The target is Doc, the death on curing toxin, from a hydrothermal vent metagenome: MKKYIVEILDNAIVEIENITDYIAEDSVTNALNWYEDITEKIRSLDSMPERCPIADENPYFDFEVHCLLVSDYRVLYRINGNKVEILHIKHPRMNR

The starting design is a helical minibinder of 63 residues: DEEEEEREEMERAHRLAIRARRRGDRHSRFPIRLAERALREFKDNPLAEEYLEEAEEELEALQ

Here is the predicted structure of the unmutated complex.
């Protein structure tokens, strides 16, 4: 059974932190729960990361991009050798 | 059963801070500070006070 090294790239970390802070404006408890859930689900990609479908955004990339759904959030990532690289965290109607 | 829910939330925040400290990288301060913010919601609880002190020590150790 192959294990991957899951790496959250800097841009995705900033996105996670910004979303967490946004939720915390309303409820710090909800923000903590969201942060724990998103990071736990991301870490689970160390196993069988090819299980998630190709992202709709794939045409914008020069490589294969997968999408993991966590609640309403779409986690975009690539499989790069022995690494799973988290590229973006997107919400369908979020205007930033 | 409100006391049990509070305890579970305090424990979750505490585990987040410990896990982040164990990583000890440049991104560990954010989850520790998030845990502190959550624990402050229970500030009249002695367990939350204890966990807050530990989180502050963890932040200082990261410097």
């Amino acid at each position: 059974m192959k294990k991957y090294i899951v790496e959250i790239l800097d841009n995705a970390i900033v996105e996670i932190e910004n979303i967490t802070d946004y939720i915390a404006e309303d409820s710090v408890t909800n923000a903590l729960n969201w942060y724990e859930d998103i990071t736990e689900k991301i870490r689970s990609l160390d196993s069988m990361p090819e299980r998630c479908p190709i992202a709709d955004e794939n045409p914008y990339f020069d490589f294969e991009v997968h999408c993991l759904l966590v609640s309403d959030y779409r986690v975009l990532y690539r499989i790069n050798g022995n690494k799973v690289e988290i590229l973006h965290i997107k919400h369908p109607r979020m205007n930033r | 059963d409100e006391e049990e829910e509070e305890r579970e939330e305090m424990e979750r925040a505490h585990r987040l801070a410990i896990r982040a400290r164990r990583r000890g990288d440049r991104h560990s301060r954010f989850p520790i500070r998030l845990a502190e913010r959550a624990l402050r919601e229970f500030k009249d609880n002695p367990l939350a006070e204890e966990y807050l002190e530990e989180a502050e020590e963890e932040l200082e150790a990261l410097q």

The site lies on Doc's helices, where Thr20, Ala31, Leu32 and Tyr35 form a largely nonpolar patch bordered by the acidic Asp10, Glu17, Asp21 and Glu36. The binder meets it with its first two helices and the loop between them.

All structures here are computer models, and every outcome is calculated from them rather than measured. Each design is made from the best one so far, called the reference, and compared with it. From here on, residues belong to the binder unless assigned to Doc.

## Design 1

Phe30→Lys + Pro31→Phe is strongly disfavored by the calculation. In the reference, both helix 2 residues touch Doc Tyr35, and Phe30 also lies against Doc Glu17, Thr20 and Asp21. The variant cannot be placed reliably, so the lost ring and crowding at position 31 are only possible causes.

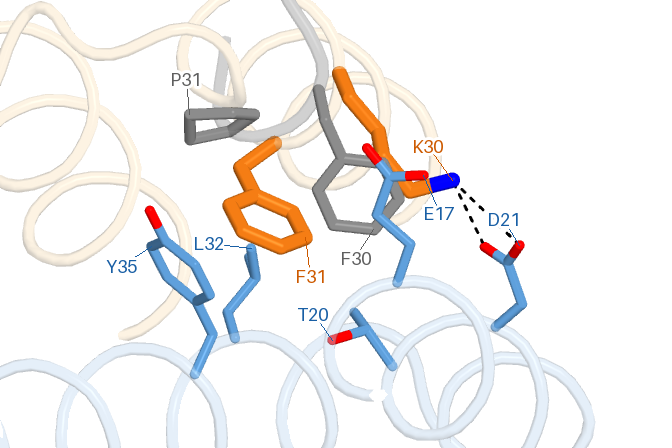
Phe30→Lys + Pro31→Phe near Doc Glu17, Thr20, Asp21 and Tyr35, with old side chains gray, new ones orange and target residues blue. Throughout, dashed lines are the polar contacts of just the one model drawn; the description keeps to bonds found in a majority of the models.

## Design 2

With Ala13→Gly + Leu16→Tyr, predicted binding is much weaker. Leu16 originally rests on Doc Leu32, Tyr35 and Glu36, while Ala13 grazes Doc Leu32. No dependable binding arrangement emerges. Glycine may loosen helix 1, and tyrosine may fit the leucine's space poorly.

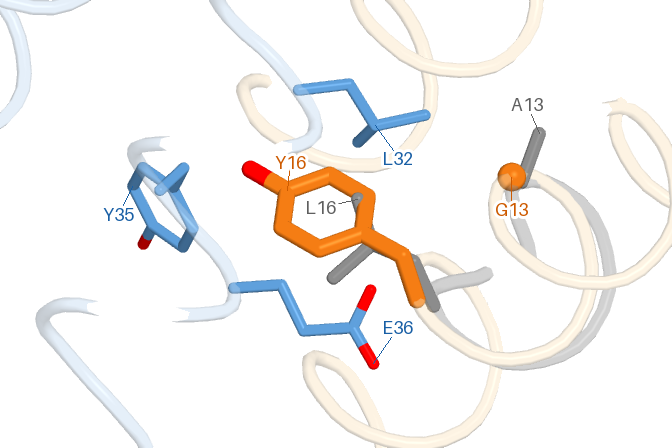
Ala13→Gly + Leu16→Tyr beside Doc Leu32, Tyr35 and Glu36.

## Design 3

His27→Glu + Lys43→Pro is computed to be highly unfavorable. Of these two loop residues, only His27 has a steady partner, Doc Ile13. The new complex is uncertain, but glutamate could be repelled by nearby acids, and proline could strain its loop.

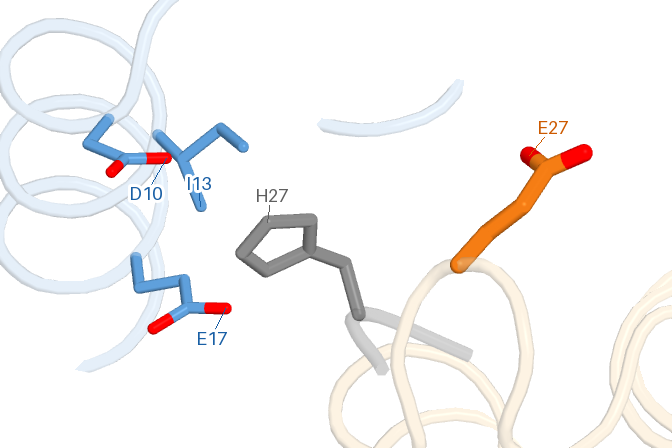
His27→Glu with Doc Asp10, Ile13 and Glu17.

## Design 4

The calculation strongly disfavors Glu9→Ser + Leu16→Tyr. Serine nearly loses the contact that Glu9 makes with Doc Thr29, while tyrosine keeps all of the leucine's partners. Tyr16 appears in a second poor design, which suggests a worse fit, although neither design isolates it.

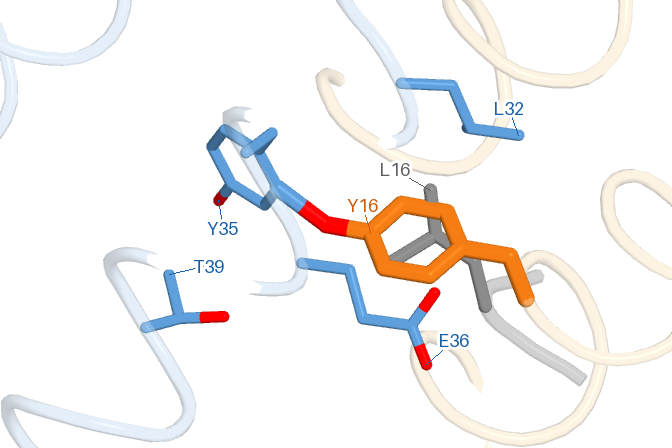
Leu16→Tyr among Doc Leu32, Tyr35, Glu36 and Thr39.

## Design 5

Arg12→His + Phe30→Trp gives much weaker predicted binding. In the reference, Arg12 lies along Doc Leu32 and hydrogen-bonds to Doc Asn33. Histidine may not reach as far, and tryptophan may be too bulky for the Phe30 site, but the model is too uncertain to confirm either idea.

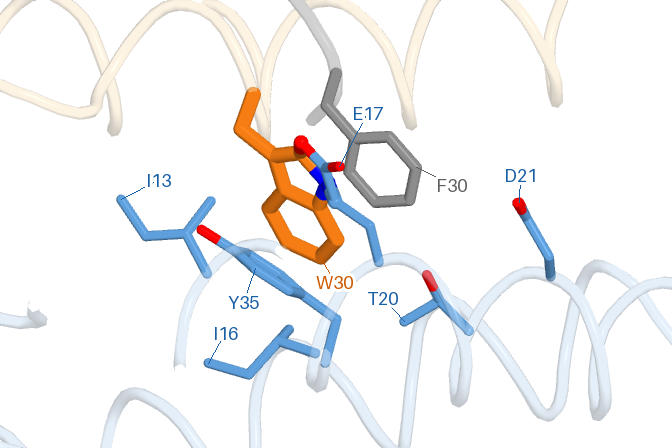
Phe30→Trp near Doc Glu17, Thr20, Asp21 and Tyr35.

## Design 6

His27→Phe + Leu59→Met is strongly disfavored by the calculation. Phenylalanine touches Doc Ile13 as histidine does, and position 59, in helix 3, has no lasting contact with Doc before or after. The contacts do not explain the loss.

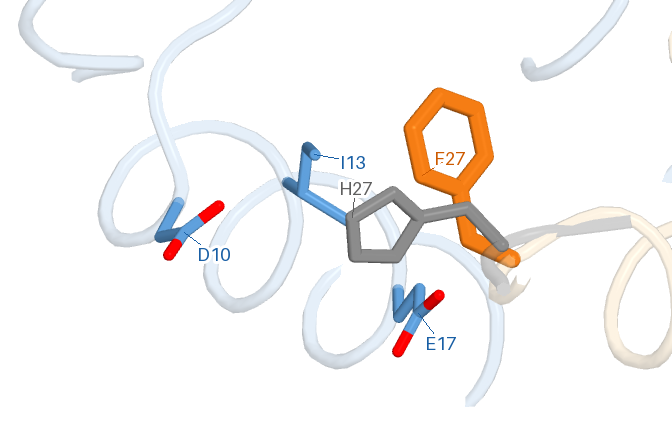
His27→Phe beside Doc Asp10, Ile13 and Glu17.

## Design 7

For Leu16→Ala + Asn45→His, predicted binding is much weaker. Loop residue Asn45 has no steady partner, so suspicion falls on removing the leucine that covers Doc Leu32 and Tyr35. This remains an inference, as the variant has no reliable placement.

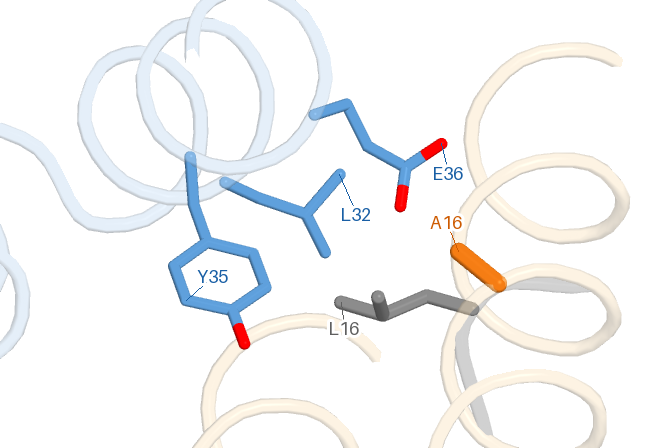
Leu16→Ala, laid onto the reference pose, with Doc Leu32, Tyr35 and Glu36.

## Design 8

Arg37→Ala + Glu41→Gln is favored by the calculation. In helix 2, position 37 trades a salt bridge with Doc Asp21 for nonpolar contact with Doc Val28. Glu41 only brushes Doc Val28 and Thr29, whereas glutamine hydrogen-bonds to that threonine. Glu9 gains a hydrogen bond to it too, while Leu16 loses contact with Doc Glu36.

A methyl group and a neutral amide plausibly suit this uncharged edge, though their contributions cannot be separated. Both mutations are carried forward in the new reference.

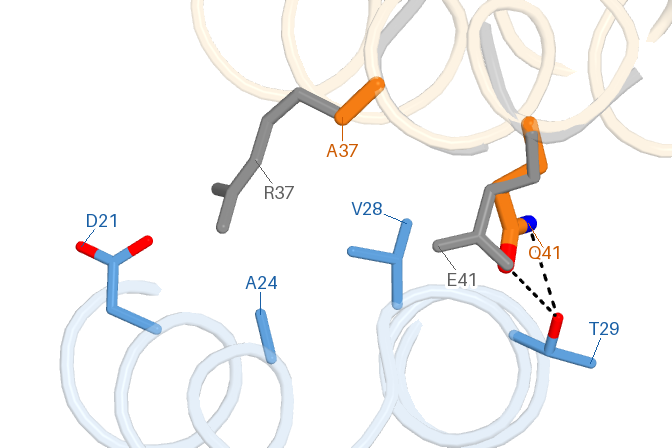
Arg37→Ala + Glu41→Gln near Doc Asp21, Ala24, Val28 and Thr29.

## Design 9

His27→Trp + Leu34→Tyr is computed to be highly unfavorable. In the current reference, His27 touches Doc Ile13 and hydrogen-bonds to Doc Asp10, and Leu34 nestles among Doc Thr20, Leu32 and Tyr35. Larger rings may not fit these spaces, although no trustworthy structure is available to show it.

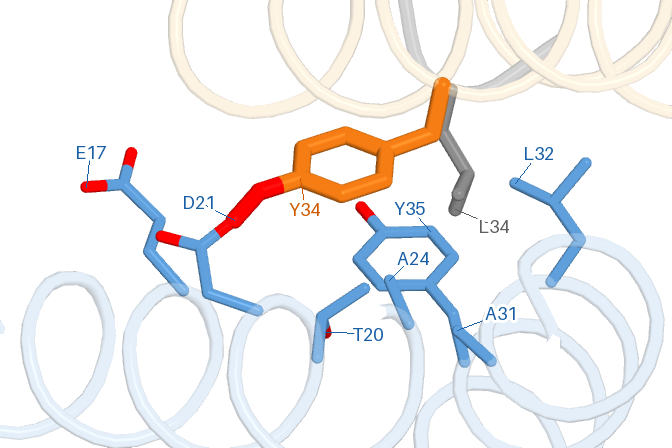
Leu34→Tyr among Doc Thr20, Ala31, Leu32 and Tyr35.

## Design 10

Arg12→Trp + Ala37→Ile makes predicted binding much weaker. It removes the arginine that hydrogen-bonds to Doc Asn33 and puts a branched side chain where alanine meets Doc Val28. Either change could disturb the fit, and the binder's position is left unresolved.

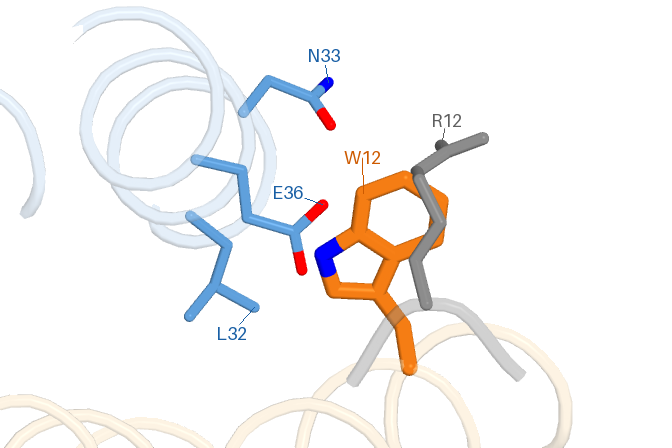
Arg12→Trp beside Doc Leu32, Asn33 and Glu36.

## Design 11

The calculation disfavors Glu9→Arg + Arg26→Lys. Lysine preserves the loop's salt bridge to Doc Asp10, and Leu16 regains contact with Doc Glu36. Arg9, however, only skims Doc Thr29, giving up the glutamate's packing and hydrogen bond, which may account for the decline.

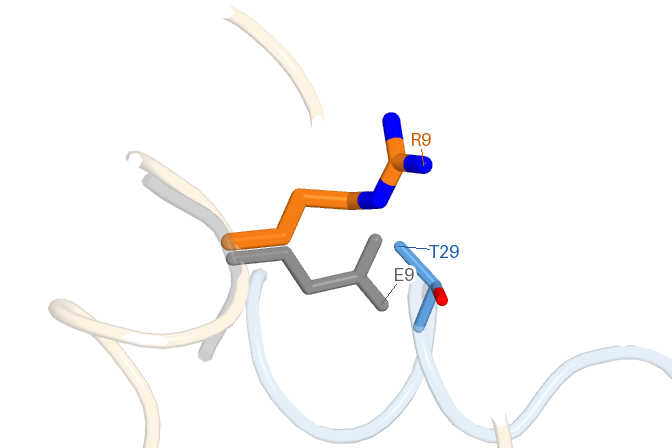
Glu9→Arg next to Doc Thr29.

## Design 12

With Pro31→Val + Leu34→Met, predicted binding is much weaker. Valine still touches Doc Tyr35, but methionine keeps only Doc Thr20 of the leucine's partners. Phe30 also parts from Doc Tyr35, and Arg26 from Doc Asp10. New salt bridges from Arg12 and Arg15 to Doc Glu36 apparently cannot make up for these losses.

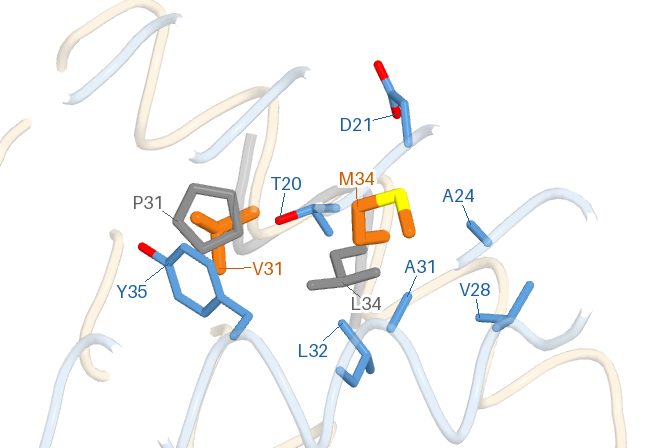
Pro31→Val + Leu34→Met with Doc Thr20, Ala31, Leu32 and Tyr35.

## Design 13

Arg19→Tyr + Ala35→Val is strongly disfavored by the calculation. Arg19 pairs with Doc Glu36 but sits near the like-charged Doc Arg43, so tyrosine removes both an attraction and a repulsion. The attraction may matter more, or valine may crowd Doc Leu32, which Ala35 just reaches. The uncertain model cannot decide.

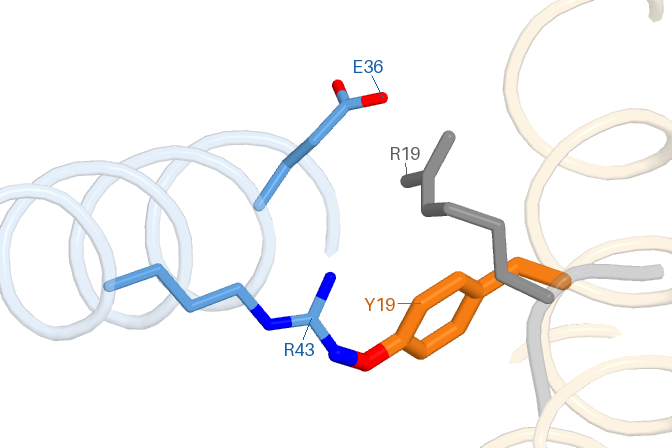
Arg19→Tyr near Doc Glu36 and Arg43.

## Design 14

Phe30→His + Pro31→Asp is computed to be highly unfavorable. New hydrogen bonds join His30 to Doc Asp21, Asp31 to Doc Tyr35 and His27 to Doc Glu17, and Arg12 replaces Arg19 in pairing with Doc Glu36. Yet positions 30 and 34 lose Doc Tyr35, and Leu16 loses Doc Leu32. Polar groups must shed water to bind, and here they seem a poor substitute for nonpolar packing.

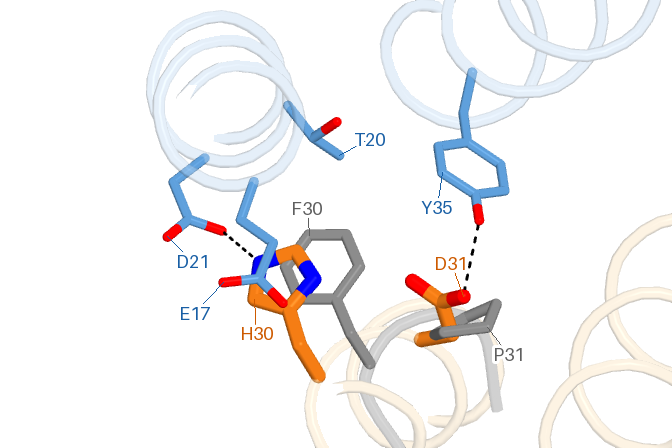
Phe30→His + Pro31→Asp beside Doc Glu17, Thr20, Asp21 and Tyr35.

## Design 15

With Glu2→Arg + Glu9→Val, predicted binding is stronger. Valine gives up the hydrogen bond to Doc Thr29 but stays against it, perhaps suiting the threonine's methyl group. Leu34 gains contact with Doc Ala31, while Leu16 loses Doc Leu32.

Position 2 has no steady partner, although a less negative binder may better complement this acidic site. Neither mutation is isolated, and both pass into the new reference.

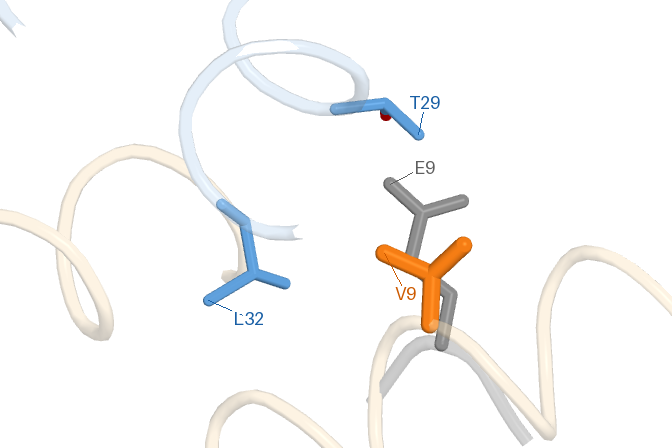
Glu9→Val with Doc Thr29 and Leu32.

## Design 16

The calculation strongly disfavors Ala13→Leu + Phe30→Ala. Leucine now presses on Doc Leu32, while alanine keeps the ring's partners except Doc Asp21, with far less surface to offer. The binder shifts, gaining polar links to Doc Glu17 and Glu36 but losing the loop's hold on Doc Asp10 and Ile13 and bringing Arg23 near Doc Arg43. Either size change could drive this movement.

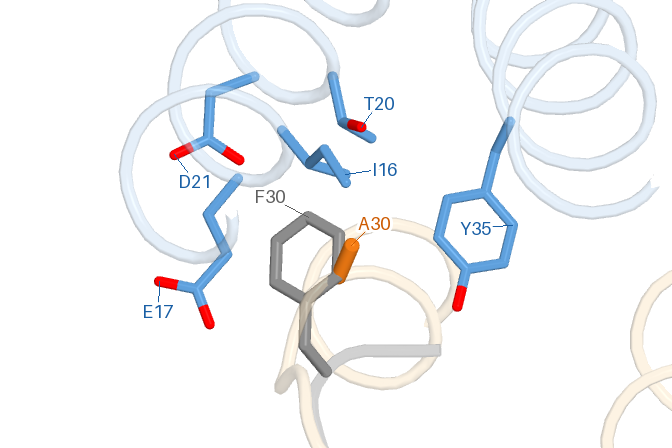
Phe30→Ala near Doc Glu17, Thr20, Asp21 and Tyr35.

## Design 17

His27→Asp + Pro31→Ala is computed to be unfavorable. Aspartate leaves Doc Ile13 to hydrogen-bond with Doc Tyr35, which alanine still touches. Arg12 gains a salt bridge to Doc Glu36, but Arg23 comes against Doc Arg43. Lost packing and charge repulsion may outweigh the gains.

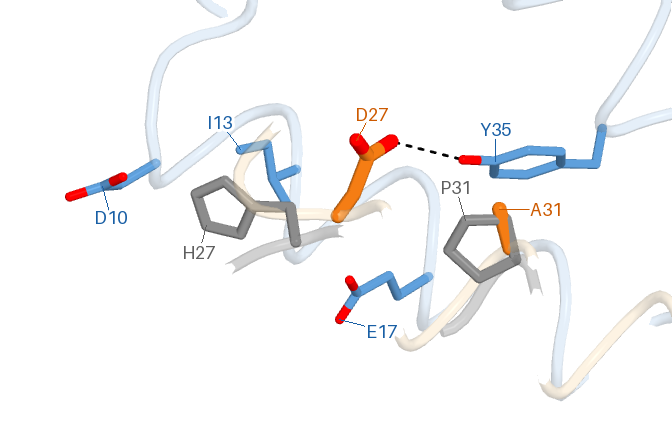
His27→Asp + Pro31→Ala with Doc Asp10, Ile13, Glu17 and Tyr35.

## Design 18

His27→Asp + Glu36→Leu gives weaker predicted binding. The binder's position 36 has no steady contact in either form. Asp27 scarcely reaches Doc Ile13, and Arg26 loses its salt bridge to Doc Asp10, again suggesting that an acid suits this loop poorly.

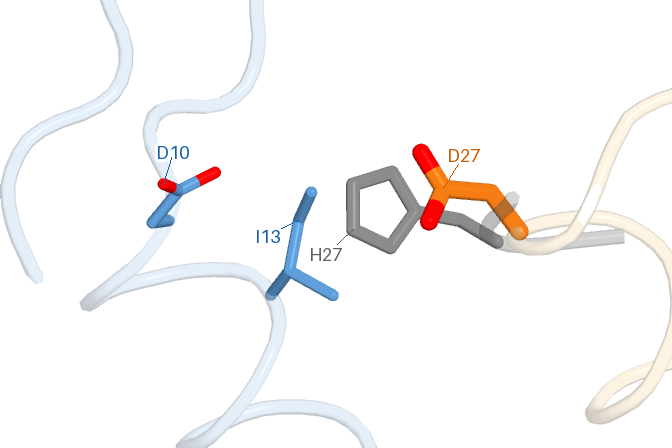
His27→Asp beside Doc Asp10 and Ile13.

## What Doc wants from a binder

The best design overall is design 15, which carries Glu2→Arg + Glu9→Val + Arg37→Ala + Glu41→Gln: DREEEEREVMERAHRLAIRARRRGDRHSRFPIRLAEAALRQFKDNPLAEEYLEEAEEELEALQ

Its interface is modelled with confidence, and its predicted binding is stronger than that of the starting design.

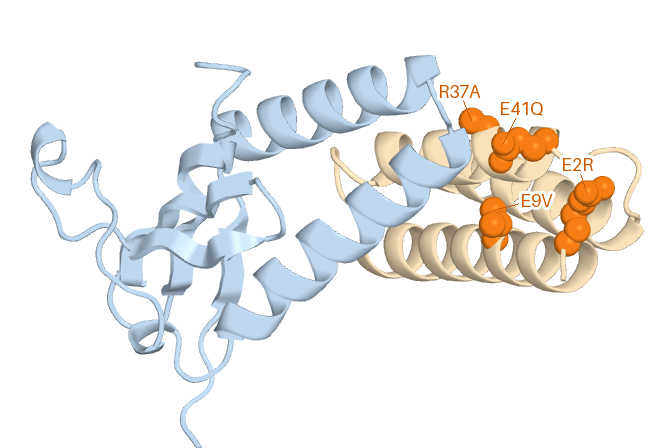
The final complex, with Doc pale blue, the binder pale orange and side chains that differ from the start as orange spheres.

The predictions favor a nonpolar core of Leu16, Phe30, Pro31 and Leu34 gathered around Doc Tyr35. Around it they retain arginines at positions 12, 19 and 26, reaching Doc Asn33, Glu36 and Asp10 respectively, and histidine at 27 against Doc Ile13. Near Doc Val28 and Thr29, the preferred designs have uncharged side chains: valine at 9, alanine at 37 and a hydrogen-bonding glutamine at 41.

Because the mutations come in pairs, each single preference is an inference. Even so, the predictions argue against resizing the core residues, making them polar, or placing an acid or a larger ring at 27. Extra hydrogen bonds and salt bridges do not rescue the designs that lose core packing, so the favored course is to preserve the core and adjust its edge.